# Mutational analysis of a minibinder against a viral copper/zinc superoxide dismutase

An arginine projects from a loop at one edge of the binding site on the copper/zinc superoxide dismutase of Marseillevirus LCMAC202. The rest of the site spans strands and loops that mix charged and hydrophobic side chains. An 87-residue helical minibinder was modelled against this surface.

Target sequence (possibly a single domain of the protein): MQNCQEQIKYYLIYSTMSLDNGLSCVMKCDEGYSHVIVHITYTPTTPGVTFYVKGHKLPSGKKGFHVHQTGNLQDGCTTLGPHYNPTRVTHGGLNEPNAHRGDLGNIIVDKSGNCEMKIYSRYLTLSELLGRSLVIHTNQDDLGRGGNPESLKTGNSGSRMCCGVIGYA

Starting binder sequence: MTKSELFNKLEKEADELLEKKKPKSEEEAQKIFPKFIPDFLKKNGFKDISFAYDFFGYKKEDYLVVLQNIFQEAYKLYKVKQKDKKQ

Co-folded model of the target and the binder:
Amino acid sequence: MQNCQEQIKYYLIYSTMSLDNGLSCVMKCDEGYSHVIVHITYTPTTPGVTFYVKGHKLPSGKKGFHVHQTGNLQDGCTTLGPHYNPTRVTHGGLNEPNAHRGDLGNIIVDKSGNCEMKIYSRYLTLSELLGRSLVIHTNQDDLGRGGNPESLKTGNSGSRMCCGVIGYA
Amino acid sequence: MTKSELFNKLEKEADELLEKKKPKSEEEAQKIFPKFIPDFLKKNGFKDISFAYDFFGYKKEDYLVVLQNIFQEAYKLYKVKQKDKKQ
Repeated sequence: MQNCQEQIKYYLIYSTMSLDNGLSCVMKCDEGYSHVIVHITYTPTTPGVTFYVKGHKLPSGKKGFHVHQTGNLQDGCTTLGPHYNPTRVTHGGLNEPNAHRGDLGNIIVDKSGNCEMKIYSRYLTLSELLGRSLVIHTNQDDLGRGGNPESLKTGNSGSRMCCGVIGYA
Repeated sequence: MTKSELFNKLEKEADELLEKKKPKSEEEAQKIFPKFIPDFLKKNGFKDISFAYDFFGYKKEDYLVVLQNIFQEAYKLYKVKQKDKKQ
């Protein structure tokens, strides 16, 4: 006879396994030798999530970094749709109340082509990210401050250099 | 001067200030920026933050988030530059 305590233990293990390890995104870049992995976890003791970005062999400088609406890779990064924007606002910087929910500011790649940084997003949850995508752009994101219409749409971030689907870690 | 040009100047001067002050931690960096912004605005012809609020087009509550983002990005860039110098 199966007892209730064993069923509860089994259910708890499965429930915690689905998000306990957080989420992961392995990115494919235009230059096949570039490597980017992003891990995403709930931030301890505060609302929101933290993105742990580790990249290698990338062009140096600031690069726009965003959550895009879908995980549809049928035509590479093109089919991932626009920045994740459930509140229907304009483009902005990280954690700005009136920016796209998917606006994560810039990653910073050093002269050796490496990026290792944490990005804290106050408003995102793990559940809303699952199955969406991450994109690293060719250009610096101007954070909505560029003074032209494109700044309020994409931050003038340019082409989608690396992208990947967000899944269970 | 346009809004975009003023932001570019602000970011450039924040980067230069960090290179000058060389904070050893994020905590030290956070102590630098509260005086920097008012001094920058006064130097560029703003009487106070409320005048800059109108110029930048941010609501008062959003302005503090924008300032924090500027501080965070400037400090992250400073850390990368220090790492590059050791290589």

All structures and binding changes described here were computed, and none was measured in the laboratory.

Initially, binder helix 1 faced the loop arginine, target R145, while helix 4 ran from the target's L94–N98 loop across the strands toward D110 and K111. Each variant was built on and compared with the best design so far, termed the reference.

## 1. E73→R

Binder E73, in helix 4, formed a salt bridge with target K62 and a hydrogen bond with target N106. Relative to the reference, E73→R sharply lowered predicted affinity. No reliable binding pose emerged, so new contacts could not be assigned. Reversing the charge probably turned attraction to K62 into repulsion. The starting design remained the reference.

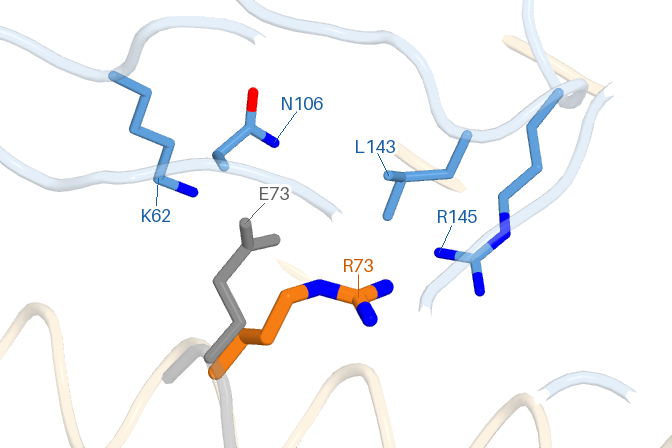
E73→R laid onto the earlier pose near target K62, N106, L143 and R145, with the old side chain gray, the new one orange and target residues blue. These views use one predicted model apiece and draw its polar contacts as dashes; some don't hold up in repeat predictions, and the text doesn't count them.

## 2. D84→W

Near the end of helix 4, binder D84 lay against target K111 and hydrogen-bonded to its backbone, although it also sat close to the like-charged target D110. The computed effect of D84→W on binding was strongly unfavorable, and the complex could not be modelled with confidence. Tryptophan removed the charge conflict, but its large ring may have been unable to fit or to replace the backbone bond. The mutation was dropped.

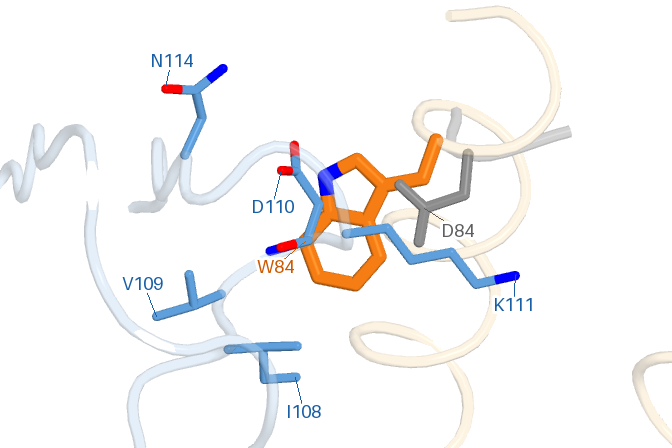
D84→W laid onto the earlier pose, with target I108, V109, D110, K111 and N114.

## 3. L77→K

Binder L77, in helix 4, made hydrophobic contact with target I108. With L77→K, predicted binding came out far weaker than for the reference. The variant had no dependable placement on the target. Lysine likely put a charge against a nonpolar surface, with the positive target K62 also nearby. Leucine was retained.

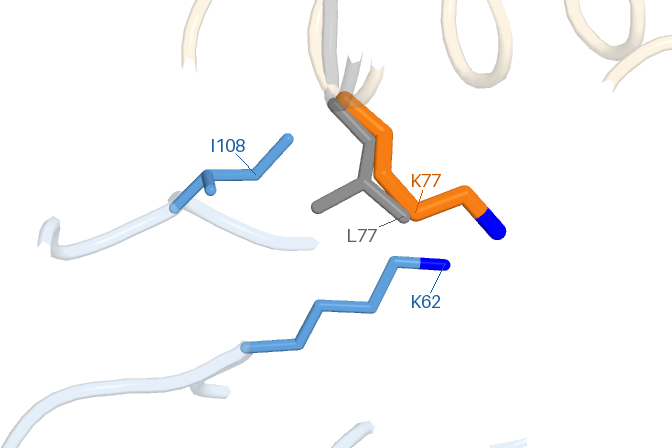
L77→K with target K62 and I108.

## 4. E11→R

Binder E11, in helix 1, formed a salt bridge with target R145. Computationally, the binder carrying E11→R bound much less favorably than the reference. Its position on the target was uncertain. Setting one arginine opposite another presumably replaced an ion pair with repulsion, and glutamate was kept.

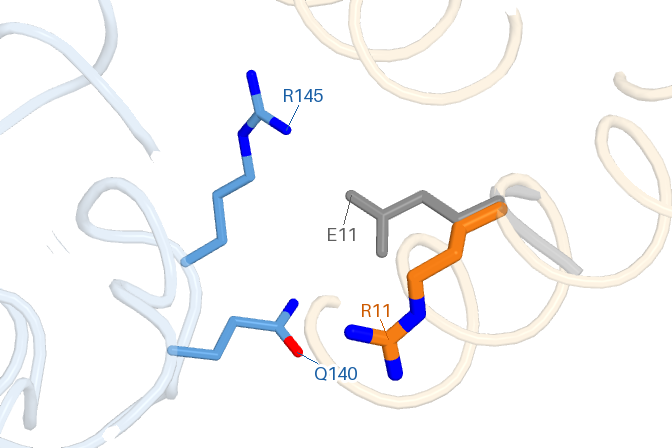
E11→R laid onto the earlier pose, with target Q140 and R145.

## 5. N69→A

Binder N69, in helix 4, hydrogen-bonded to the backbone of target L94. With N69→A applied, binding was predicted to be enhanced, and this variant became the reference.

Alanine rested against L94, and the binder shifted on the target. Binder K3 gained a salt bridge with target E96, while binder S4 packed against target R145 and binder N8 hydrogen-bonded to it. Binder D62 lost its hydrogen bond to target N98. A small, nonpolar, helix-favoring residue may have allowed a better overall fit that outweighed the lost bonds.

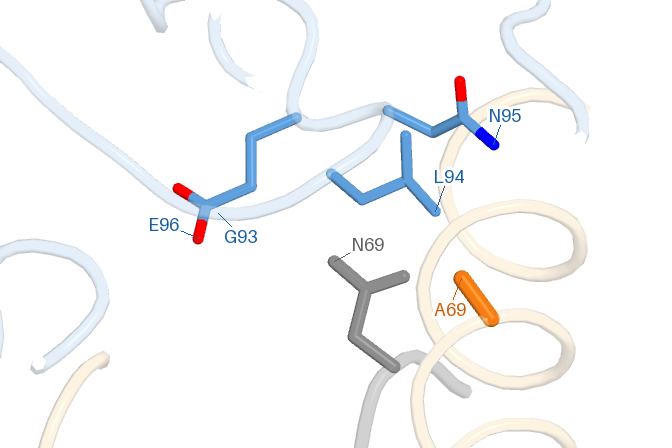
N69→A with target G93, L94, N95 and E96.

## 6. E11→D

In the new reference, binder E11 still paired with target R145. Against this baseline, E11→D greatly lowered predicted affinity and left no trustworthy pose. Aspartate keeps the negative charge but is shorter by one methylene group and less suited to a helix. Together with the arginine result, this suggested that the position needed reach as well as charge. The reference was unchanged.

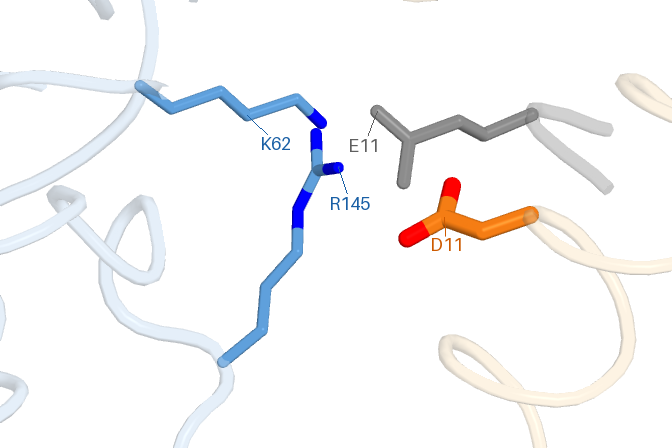
E11→D with target K62 and R145.

## 7. I70→N

Binder I70, in helix 4, only grazed target R145. The modelled effect of I70→N on binding was strongly unfavorable.

Asparagine formed a hydrogen bond to R145, but that arginine lost its hydrogen bond with binder N8 and its salt bridge with binder E11, which paired with target K62 instead. The new bond apparently came at the expense of the helix 1 network. Removing a hydrophobic side chain may also have loosened the binder's own packing. Isoleucine was retained.

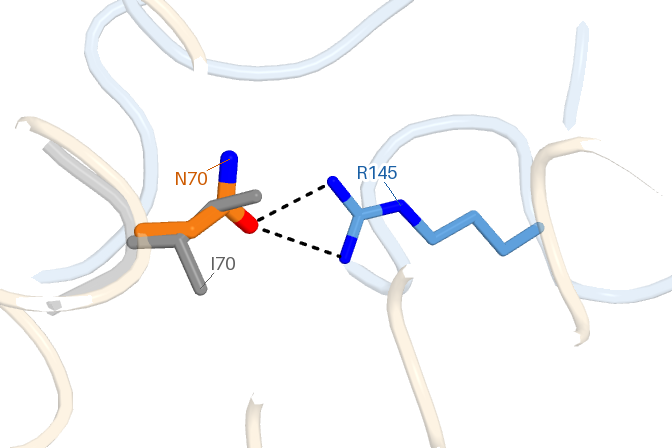
I70→N with target R145.

## 8. V65→H

Binder V65, in helix 4, lay against target N95 and R122. With V65→H, computed binding came out stronger than for the reference.

Histidine kept the packing against R122 and added a hydrogen bond to it. Farther along the helix, binder K83 gained packing against target D110. The flat, polar imidazole ring probably suited the arginine better than valine, whose side chain cannot hydrogen-bond. The mutation was carried forward.

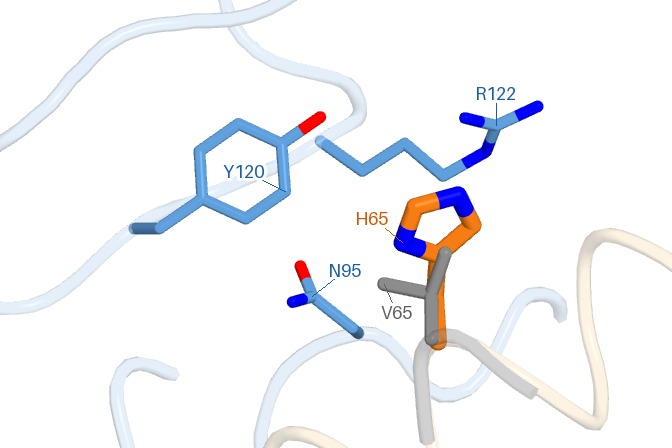
V65→H with target N95, Y120 and R122.

## 9. K76→Q

Binder K76, in helix 4, contacted target M117 and hydrogen-bonded to the backbone of target K118. In the calculations, the binder carrying K76→Q bound more favorably than the reference and replaced it.

Glutamine kept the M117 contact, added packing against target I108 and bonded to the backbone of target E116 instead. A neutral amide likely satisfied the strand's backbone without holding a charge beside hydrophobic residues and K118.

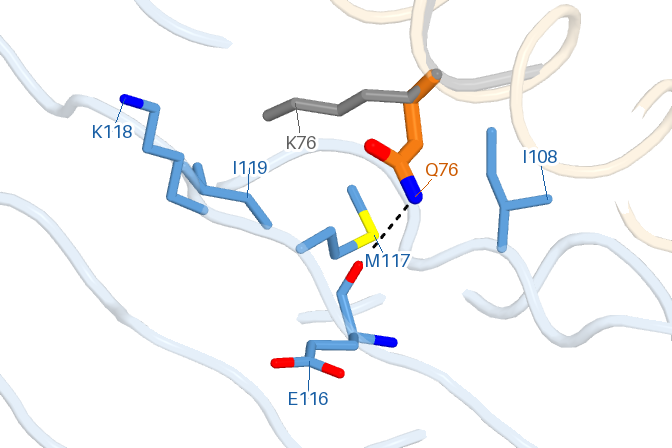
K76→Q with target I108, E116, M117, K118 and I119.

## 10. E5→Q

Binder E5, in helix 1, had no persistent contact with the target. With E5→Q applied, predicted binding was maintained at about the reference level.

Glutamine likewise stayed clear of the target, which probably explained the tolerance. A salt bridge between binder E11 and target K62, seen in this reference, disappeared without evident cost. The mutation was not adopted.

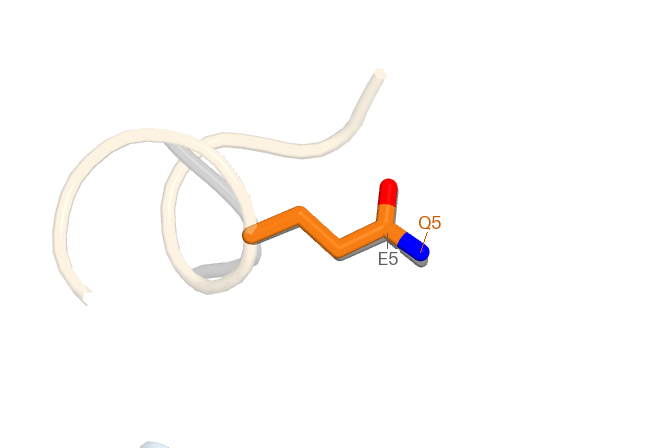
E5→Q, with no target residue close enough to be drawn.

## 11. S4→A, F51→D and K60→E

Binder S4, in helix 1, packed against target R145, whereas binder F51 in helix 3 and K60 in helix 4 made no lasting target contact. Together, S4→A, F51→D and K60→E raised predicted affinity above the reference, and all three were carried forward.

Alanine still lay against R145, and neither D51 nor E60 engaged the target, so the contacts did not explain the gain. A more negative binder might better complement the site's basic residues, but no mutation was tested alone and none could be credited individually.

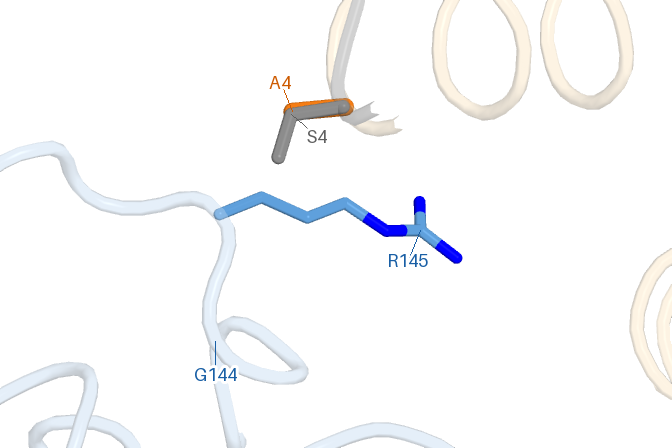
S4→A with target G144 and R145.

## 12. D62→E

Binder D62, in helix 4, now packed against target P97, formed a salt bridge with target R122 and hydrogen-bonded to target Y123. The predicted effect of D62→E on binding was unfavorable.

Glutamate retained only the P97 contact. Its extra length probably carried the carboxylate out of position for R122 and Y123. As at binder position 11, preserving charge was insufficient, although here the shorter acid was preferred and kept.

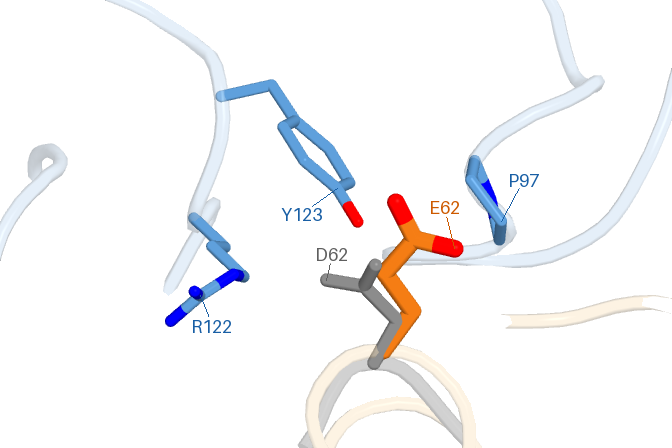
D62→E with target P97, R122 and Y123.

## 13. K83→E

Binder K83, near the end of helix 4, lay against target D110 and formed a salt bridge with it. With K83→E, modelled binding came out about equal to the reference.

Glutamate made only marginal contact with D110. The original ion pair seemed to contribute little, perhaps because it sat at the rim, where water screens charges and side chains can turn away. Lysine was retained.

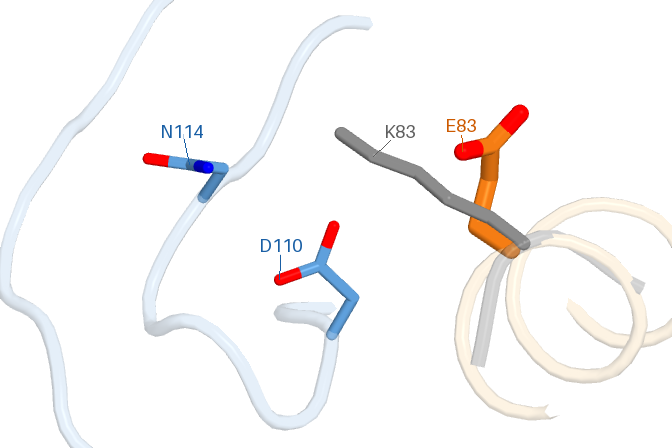
K83→E with target D110 and N114.

## 14. D84→R

Binder D84 still contacted target K111 and bonded to its backbone, close to the negative target D110. Computationally, the binder carrying D84→R bound less favorably than the reference.

Arginine touched K111 but lost the backbone bond and formed no salt bridge with D110. Binder K83 also lost its packing against D110. Since tryptophan had fared poorly too, a compact hydrogen-bond acceptor appeared to matter more here than relief of the like-charge contact. Aspartate was kept.

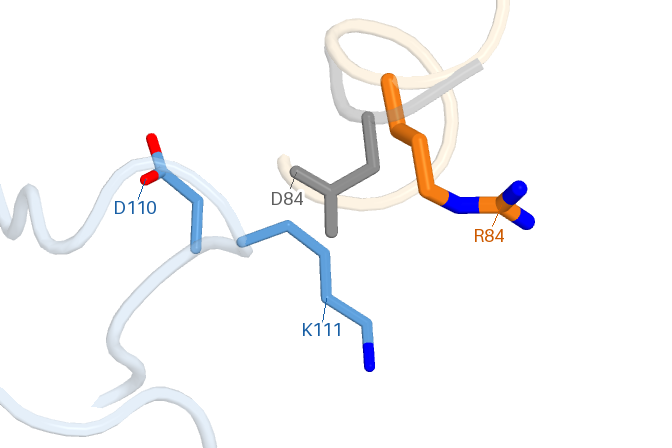
D84→R with target D110 and K111.

## 15. E11→R

Binder E11, still paired with target R145, was again replaced by arginine, now in the current reference. With E11→R applied, predicted binding was greatly reduced.

The new arginine sat near the like-charged target K62. The bonds from binder N8 to target R145, binder E73 to target K62 and binder Q76 to the target E116 backbone were all lost. Repulsion in this basic patch probably disturbed both helices, and the reference stood.

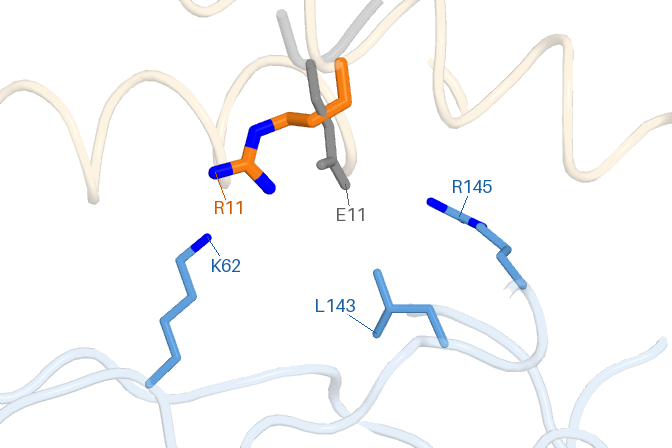
E11→R with target K62, L143 and R145.

## Final design and site requirements

The overall best design was variant 11, which carried S4→A, F51→D, K60→E, V65→H, N69→A and K76→Q. Its predicted binding was far better than that of the starting design, and its interface was modelled with confidence.

Final binder sequence: MTKAELFNKLEKEADELLEKKKPKSEEEAQKIFPKFIPDFLKKNGFKDISDAYDFFGYKEEDYLHVLQAIFQEAYQLYKVKQKDKKQ

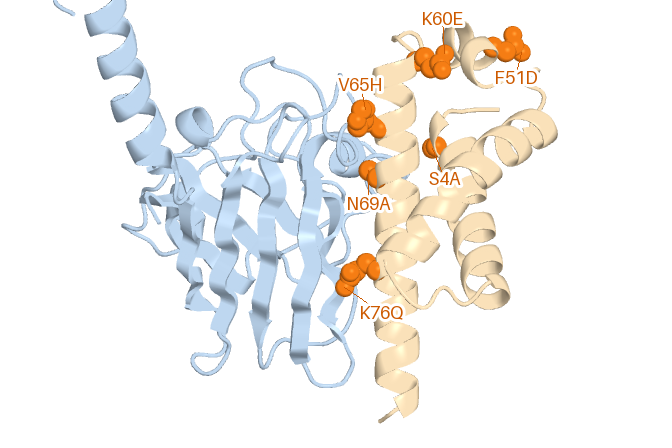
The final complex, with the target pale blue, the binder pale orange and side chains that differ from the start shown as orange spheres.

The predictions favored acidic side chains of suitable length opposite the target's basic residues: glutamate at binder position 11 for R145, glutamate at 73 for K62 and N106, and aspartate at 62 for R122 and Y123. Histidine at binder position 65 complemented target R122 further and lay against Y120.

Along the rest of helix 4, they favored alanine at 69 against target L94, hydrophobic leucine at 77 against target I108, neutral glutamine at 76 beside target M117 and the E116 backbone, and compact aspartate at 84 for the target K111 backbone. Binder positions 5 and 83 tolerated the charge changes tried.

The predictions argued against positive charge at binder positions 11, 73 and 77, exchanging glutamate and aspartate at 11 or 62, large side chains at 84, and a polar residue at 70 that could draw target R145 away from helix 1.